Mutating a nanobody against a Bacillaceae thioesterase

Target, a thioesterase from Bacillaceae: METIFTLQTQKEDIDSLGHVNNCRYVKFLEDARVNWYEKCGLSLNDFQEMDIGTVVLKMEVLYLKEATLGDHLKVITRPEFLGNTSFVFKQDIYNQFDEHITDAKVTMVMFDTLLRKSIKVIDQFAQYFK

Starting nanobody binder, numbered sequentially along the chain: QVQLQESGGGLVQAGGSLRLSCAASGTIADYKYAGWYRQAPGKEREFVATILRSGKAFYADSVKGRFTISRDNAKNTVYLQMNSLKPEDTAVYYCAVSDGVSLDDAYWGQGTQVTVSS

Folding the sequences together gives this model.
């Protein structure tokens, strides 16, 4: 399942050089993953009821092109690889001109919040990794 | 501790309906998850549907809109209503309950055969 998350850059995203701060791209990627989970049917309340969460194990980010104030960004999130307790997203950010501005691979771990240990990826996510 | 017994399987023509039942010897409300899985010959067991204590249900995309999971806490039973059945739904259907997402700690029923003829 591939999802598209859209946003427009705001003043708080912009550094003193007039460009989107590198940390803000990481937040855009995170917001897009939250959107991907919601498209699987899982809200924050569902994560809490199930006593589960996700944590980032590894993030590989290529900053290919800068974004500036007022840009309309698309974050494309798609499943790439399924491990036992881990899963990998391929995430890409494009601007309003369809230019590739960010290339990322994000490794997530499924986590039991009560026992504080990794667990098998839930079926609601795993079904989309082929 | 808990024992699960599936019933309601059988032979049905494509487009037909079946209702599976999973009776538990213990209280199913004590588990975070109750669900249905299926295994076709020569294939791995696959997720069909899960229901949380709250009644929130999740479905495999292959069955969305056709299957409905529910439970009756008074009868200590989980149900799977299967409508618009297709030959590819042919499998052994297993009921499971668990406190974790890991199936290694799940309690499983013995399974009930569902066969959908064309």
């Amino acid at each position: 399942m591939e999802t598209i998350f859209t946003l427009q850059t705001q003043k708080e995203d912009i550094d003193s050089l007039g460009h989107v701060n590198n940390c803000r791209y990481v937040k855009f990627l995170e917001d897009a993953r939250v959107n991907w989970y919601e498209k699987c049917g899982l809200s924050l309340n569902d994560f809490q009821e199930m006593d589960i969460g996700t944590v980032v194990l590894k993030m590989e980010v290529l900053y290919l092109k800068e974004a500036t104030l007022g840009d309309h960004l698309k974050v494309i999130t798609r499943p790439e690889f399924l491990g036992n307790t881990s899963f990998v997203f391929k995430q890409d950010i494009y601007n309003q001109f369809d230019e590739h501005i960010t290339d990322a691979k994000v490794t997530m771990v499924m986590f039991d919040t009560l026992l504080r240990k990794s667990i098998k990826v839930i079926d609601q996510f795993a079904q989309y990794f082929k | 501790q808990v024992q699960l017994q599936e019933s309601g399987g059988g032979l049905v023509q494509a487009g037909g309906s079946l209702r599976l039942s999973c009776a538990a010897s213990g209280t199913i409300a004590d588990y975070k998850y109750a669900g249905w899985y299926r295994q076709a010959p020569g294939k791995e067991r696959e997720f069909v549907a899960t229901i949380l204590r709250s009644g929130k249900a999740f479905y495999a995309d292959s069955v969305k809109g056709r299957f409905t999971i529910s439970r009756d806490n008074a009868k200590n039973t989980v149900y799977l209503q299967m409508n618009s059945l297709k030959p590819e739904d042919t499998a052994v259907y297993y009921c499971a309950v668990s406190d974790g997402v890991s199936l290694d700690d799940a309690y499983w029923g013995q399974g009930t055969q569902v066969t959908v003829s064309s």

All structures were computer models, and the effects on binding were predicted from them rather than measured.

1. The first mutant combined Arg53→Lys and Ser54→His in the binder's CDR2. Arg53 had grazed target Glu49, while Ser54 had hydrogen-bonded to it through both backbone and side chain. Status of the pair: predicted affinity diminished versus the starting design, which remained the running best. Lys53 made no lasting contact, His54 only brushed Glu49, and binder Leu52 lost its packing there, although Phe47 gained target Gln127. The missing hydrogen bonds may explain the decline.

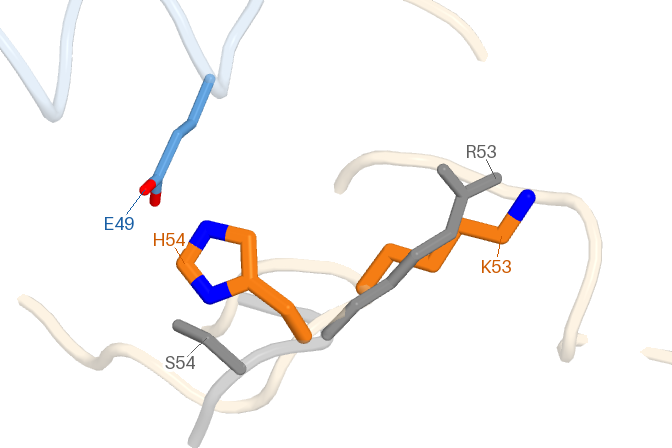
Ser54→His and Arg53→Lys near target Glu49, with old side chains gray, new ones orange and target residues blue. The close-ups each come from a single predicted structure, whose polar contacts are dashed; the discussion ignores those that don't recur across predictions.

2. Lys32→Arg changed a CDR1 residue that had formed a salt bridge with target Asp51, and Leu52→Ser a CDR2 residue that had rested against target Glu49 and Met50. For this binder, the mutations were predicted to hinder binding severely, and were dropped. The complex could not be modelled reliably, so there were no contacts to explain the loss.

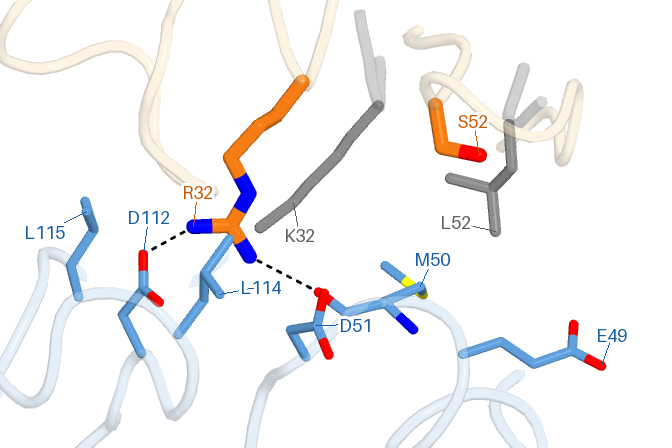
Lys32→Arg and Leu52→Ser with target Glu49, Met50 and Asp51.

3. Lys56→Thr and Phe58→His both fell in CDR2. Lys56 had bonded to the target's Gly41 backbone and Asp46 carboxylate; Phe58 had covered target Gly41, Leu42, Asp46 and Gln124. The short version: much worse predicted binding, and neither was kept. Thr56 scarcely reached Asp46, while His58 hydrogen-bonded to the Gly41 backbone and still touched Leu42 and Gln124. Binder Tyr33 lost its hydrogen bond to target Met50. Losing the salt bridge and some packing probably outweighed the contacts gained elsewhere.

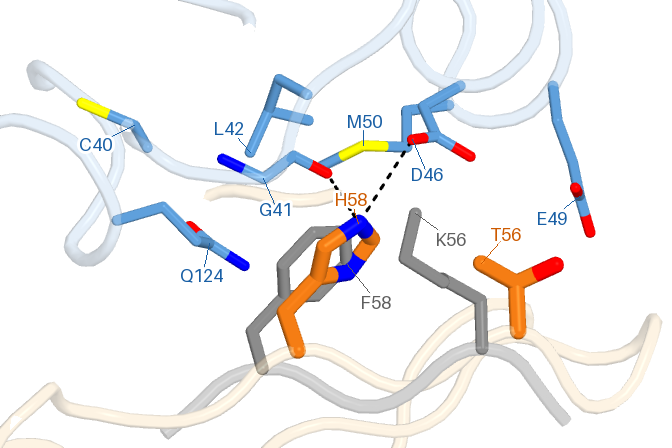
Phe58→His and Lys56→Thr with target Gly41, Leu42, Asp46 and Gln124.

4. Lys32→Val removed the charge paired with target Asp51, and Phe58→Tyr added a hydroxyl to the ring lying against target Leu42 and Gln124. With these mutations, computed binding came out far weaker than for the running best, which stood. No dependable binding arrangement emerged. Valine cannot form a salt bridge and a buried hydroxyl can be costly, but both explanations remained conjecture.

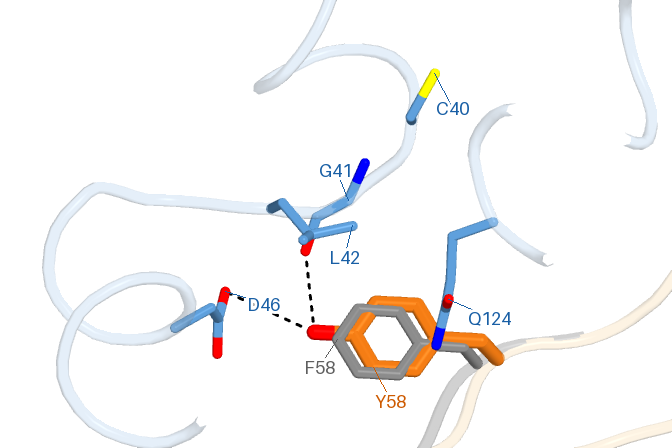
Phe58→Tyr among target Gly41, Leu42, Asp46 and Gln124.

5. Leu52→Ser was paired with Arg53→Lys. Leu52 had leaned on target Glu49 and Met50, and Arg53 had just reached Glu49. The pair rendered the binder far less potent in predicted binding and was discarded. The binder could not be placed with confidence. Both mutants containing Ser52 ended this way, suggesting a need for leucine's nonpolar bulk, though that mutation was never tested alone.

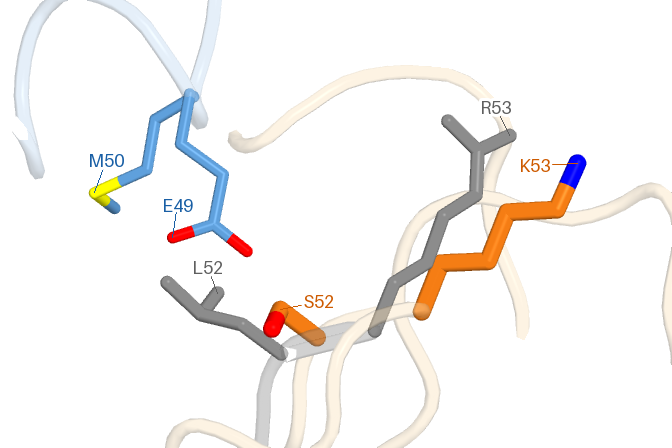
Leu52→Ser and Arg53→Lys beside target Glu49 and Met50.

6. Ser54→Met replaced a hydrogen-bond partner of target Glu49, and Tyr59→Arg a CDR2 residue that had skimmed target Gln127. Status of this mutant: modelled affinity diminished versus the running best, so it was set aside. Met54 and Arg59 touched those respective residues only lightly, and binder Phe47 gained packing with Gln127. Like histidine, methionine apparently could not reproduce the small serine's hydrogen bonds.

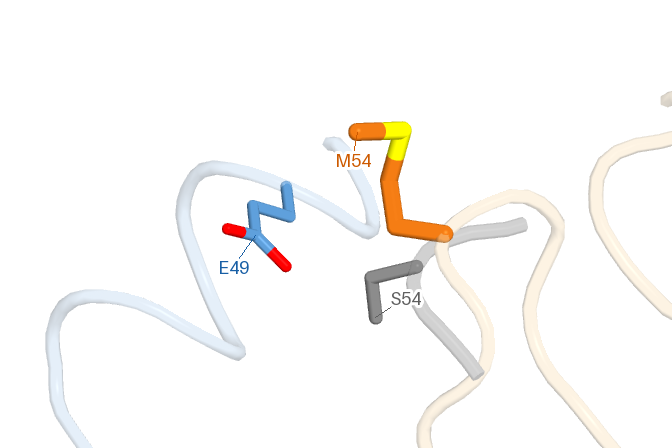
Ser54→Met beside target Glu49.

7. Arg53→Ser shortened a side chain in marginal contact with target Glu49, and Lys56→Arg exchanged the cation bonded to target Gly41 and Asp46. For this binder, the pair was predicted to be about binding-neutral, and was not adopted. Ser53 had no stable partner, while Arg56 kept both the hydrogen bond and the salt bridge, plausibly because it preserved charge and reach. Gains and losses elsewhere seemed to cancel.

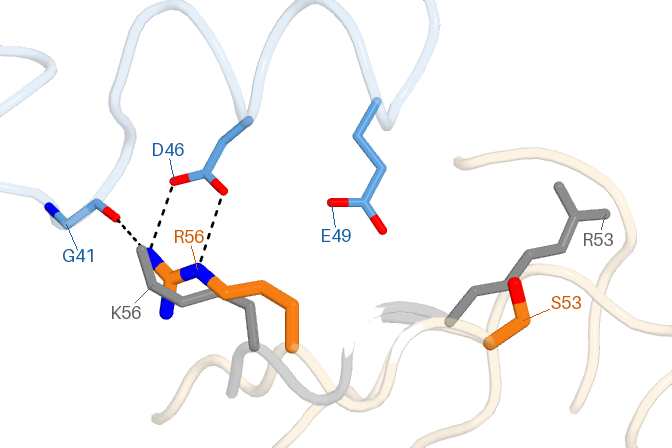
Lys56→Arg and Arg53→Ser with target Gly41, Asp46 and Glu49.

8. Tyr33→Trp in CDR1 came with Ser54→Val. Tyr33 had lain against target Met50 and hydrogen-bonded to its backbone, and Ser54 had bonded to target Glu49. The short version: far worse expected binding, and both were rejected. Trp33 held no consistent contact and Val54 merely grazed Glu49. Binder Leu52 and Val101 also lost packing with target Glu49 and Ile122, respectively. Removing both hydroxyls probably loosened the hold on this stretch of target helix.

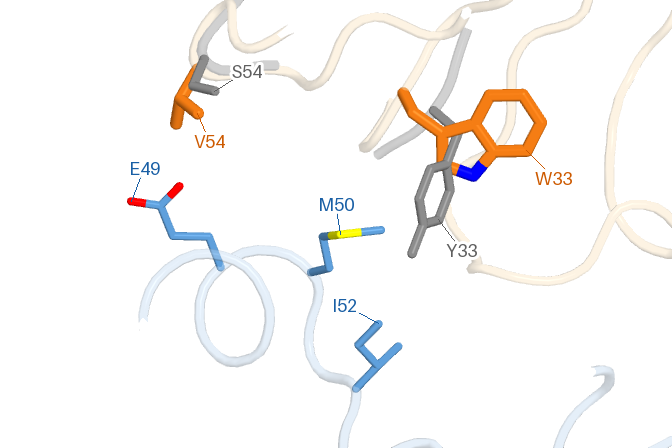
Ser54→Val and Tyr33→Trp with target Glu49, Met50 and Ile52.

9. Val101→Pro and Asp104→Glu altered CDR3. Val101 had touched target Ile119 and Ile122, whereas Asp104 had lacked a regular partner. With these mutations, predicted binding came out stronger than for the running best, and both were carried forward. Pro101 settled against target Ile52 and Ile119, and Glu104 lay along target Lys120, hydrogen-bonding to its backbone. Glutamate's extra reach and proline's rigid, nonpolar ring could each have helped.

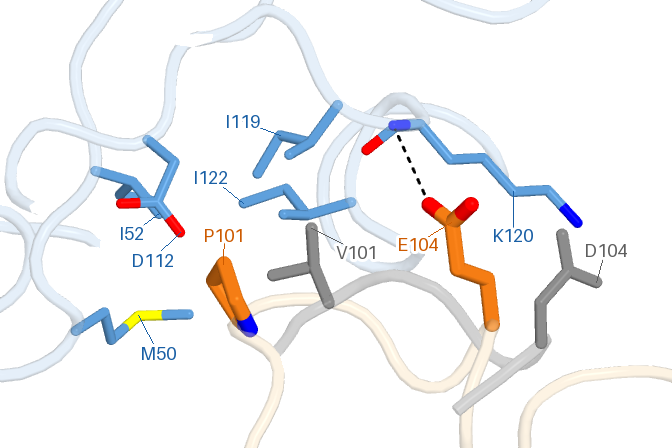
Val101→Pro and Asp104→Glu with target Ile52, Ile119, Lys120 and Ile122.

10. Lys56→Arg returned alongside Phe58→Thr. Lys56 had bonded to target Gly41 and Asp46, and Phe58 had contacted target Leu42, Asp46 and Gln124. The pair rendered the binder less potent in modelled binding and was not kept. Arg56 preserved lysine's bonds. Thr58 still touched Leu42 and Gln124, even hydrogen-bonding to the latter, but no longer reached Asp46. The new bond may have been poor compensation for a broad aromatic surface.

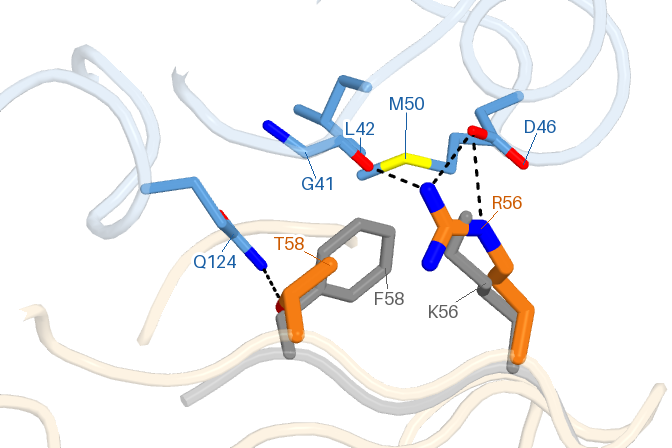
Phe58→Thr and Lys56→Arg with target Gly41, Leu42, Asp46 and Gln124.

11. Lys56→Arg was next combined with Gly100→Ser in CDR3. Lys56 had held target Gly41 and Asp46, while Gly100 had made no persistent contact. Status of the combination: predicted affinity improved, making this the running best. Arg56 formed the same bonds, and Ser100 remained without a partner. Binder Ser102 gained target Ile122, but Leu52 lost target Met50 and Ser54 lost its backbone hydrogen bond to target Glu49. These contacts did not clearly explain the gain.

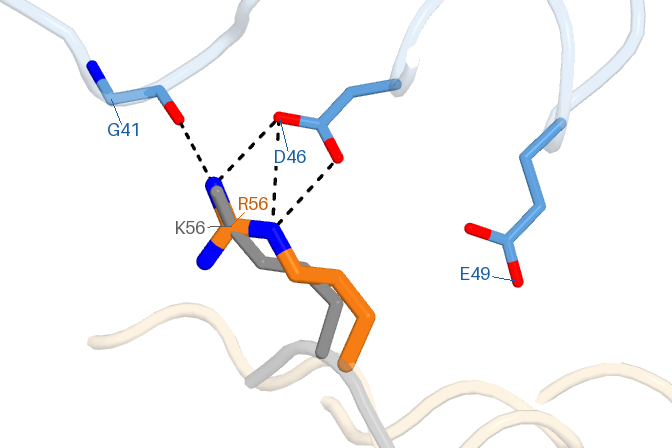
Lys56→Arg with target Gly41, Asp46 and Glu49.

12. Arg53→Asp in CDR2 and Leu103→Phe in CDR3 replaced residues that had no sustained target contact in the running best. For this binder, the pair was predicted to help binding, and both were carried forward. Phe103 found no steady partner, and Asp53 sat near target Glu49, a normally repulsive pairing of negative charges. Binder Lys32 gained a hydrogen bond to the Glu49 backbone. An indirect adjustment of the loops was possible, but the cause stayed unclear.

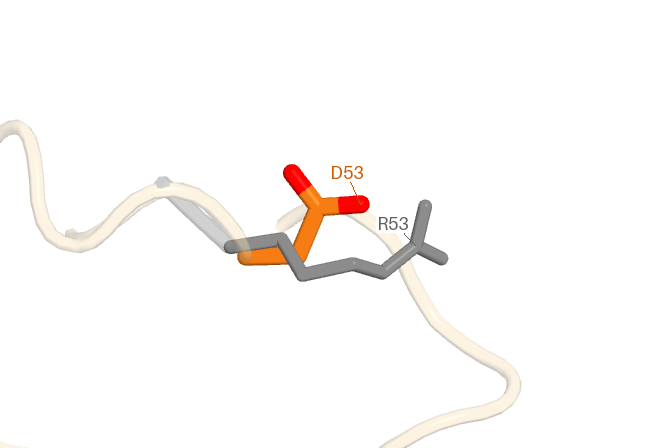
Arg53→Asp, with no target residue near enough to be drawn.

13. Phe58→Val and Pro101→Ile changed two packing residues. Phe58 had spanned target Leu42, Asp46, Met50 and Gln124, and Pro101 had met target Met50, Ile52 and Ile119. The short version: much worse computed binding, leaving the running best unchanged. Val58 retained only Gln124, while Ile101 touched Met50 and target Ile122. Thinner coverage of both patches probably cost more than new packing by binder Phe47 and Leu52 recovered.

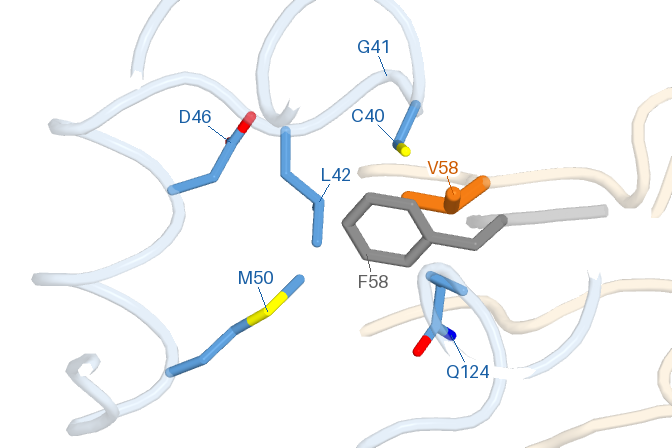
Phe58→Val among target Leu42, Asp46, Met50 and Gln124.

14. Ile28→Leu in CDR1 accompanied Ser102→Ala in CDR3. Ile28 had not consistently engaged the target, and Ser102 had rested against target Lys120. With these mutations, predicted binding came out about equal to the running best, and neither was adopted. Leu28 stayed unengaged and Ala102 kept the Lys120 contact, which apparently needed no hydroxyl.

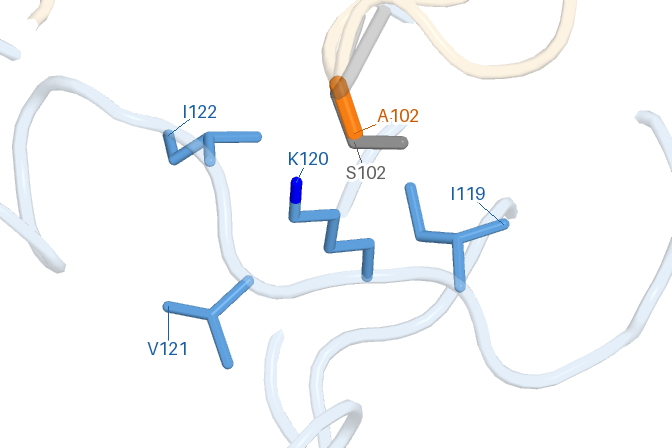
Ser102→Ala with target Ile119, Lys120, Val121 and Ile122.

15. Asp99→Arg reversed a CDR3 charge that had no regular target partner, and Ser102→Ala again changed the residue against target Lys120. The pair rendered the binder neither clearly more nor less potent in predicted binding, so the running best stood. Ala102 maintained its packing and Arg99 found no partner, which probably explained the tolerance.

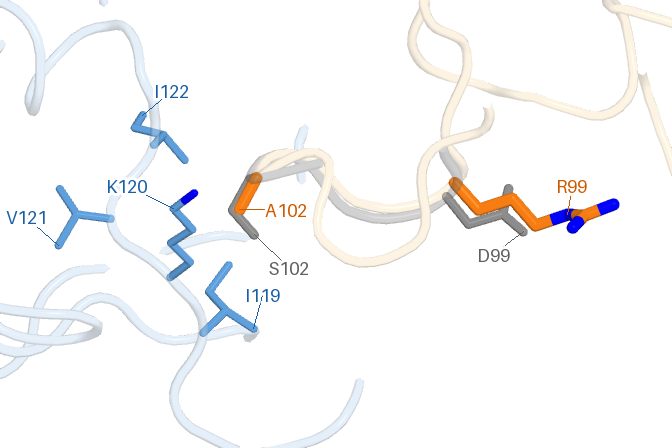
Ser102→Ala and Asp99→Arg with target Ile119, Lys120, Val121 and Ile122.

The best design overall was mutant 12, carrying Arg53→Asp, Lys56→Arg, Gly100→Ser, Val101→Pro, Leu103→Phe and Asp104→Glu. Its interface was modelled with confidence, and its predicted binding was far better than at the start.

Final sequence: QVQLQESGGGLVQAGGSLRLSCAASGTIADYKYAGWYRQAPGKEREFVATILDSGRAFYADSVKGRFTISRDNAKNTVYLQMNSLKPEDTAVYYCAVSDSPSFEDAYWGQGTQVTVSS

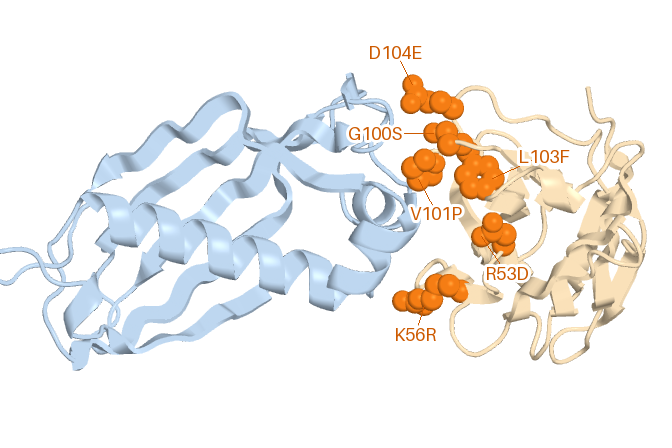
The whole final complex, with the target pale blue, the binder pale orange and side chains that differ from the start as orange spheres.

Against this target, the predictions favored a binder that complemented the acidic side chains and covered the nonpolar patches beside them. On the polar side, that meant binder Lys32 facing target Asp51, a long cation at 56 for target Asp46 and the Gly41 backbone, and a small hydrogen-bonding serine at 54 for target Glu49. For packing, they favored binder Phe58 over target Leu42 and Gln124, Tyr33 against target Met50 and bonded to its backbone, and Leu52 beside target Glu49.

In CDR3, the preferred combination placed Pro101 against target Met50, Ile52 and Ile119, with Glu104 reaching the backbone of target Lys120; serine or alanine served at 102. Binder Asp53, Ser100 and Phe103 arrived in improved mutants without any evident favorable contact of their own. Framework residues Tyr37, Phe47 and Asp61 held the target helix bearing Asp123, Gln127 and Tyr128, but were never varied.

The predictions disfavored every mutant that replaced binder Lys32, Tyr33, Leu52, Ser54 or Phe58, even with a similar residue, as well as the one that removed the charge at 56. Because all mutations came in pairs, these single-position preferences remained inferences, best supported at 54 and 58, where several different replacements pointed the same way.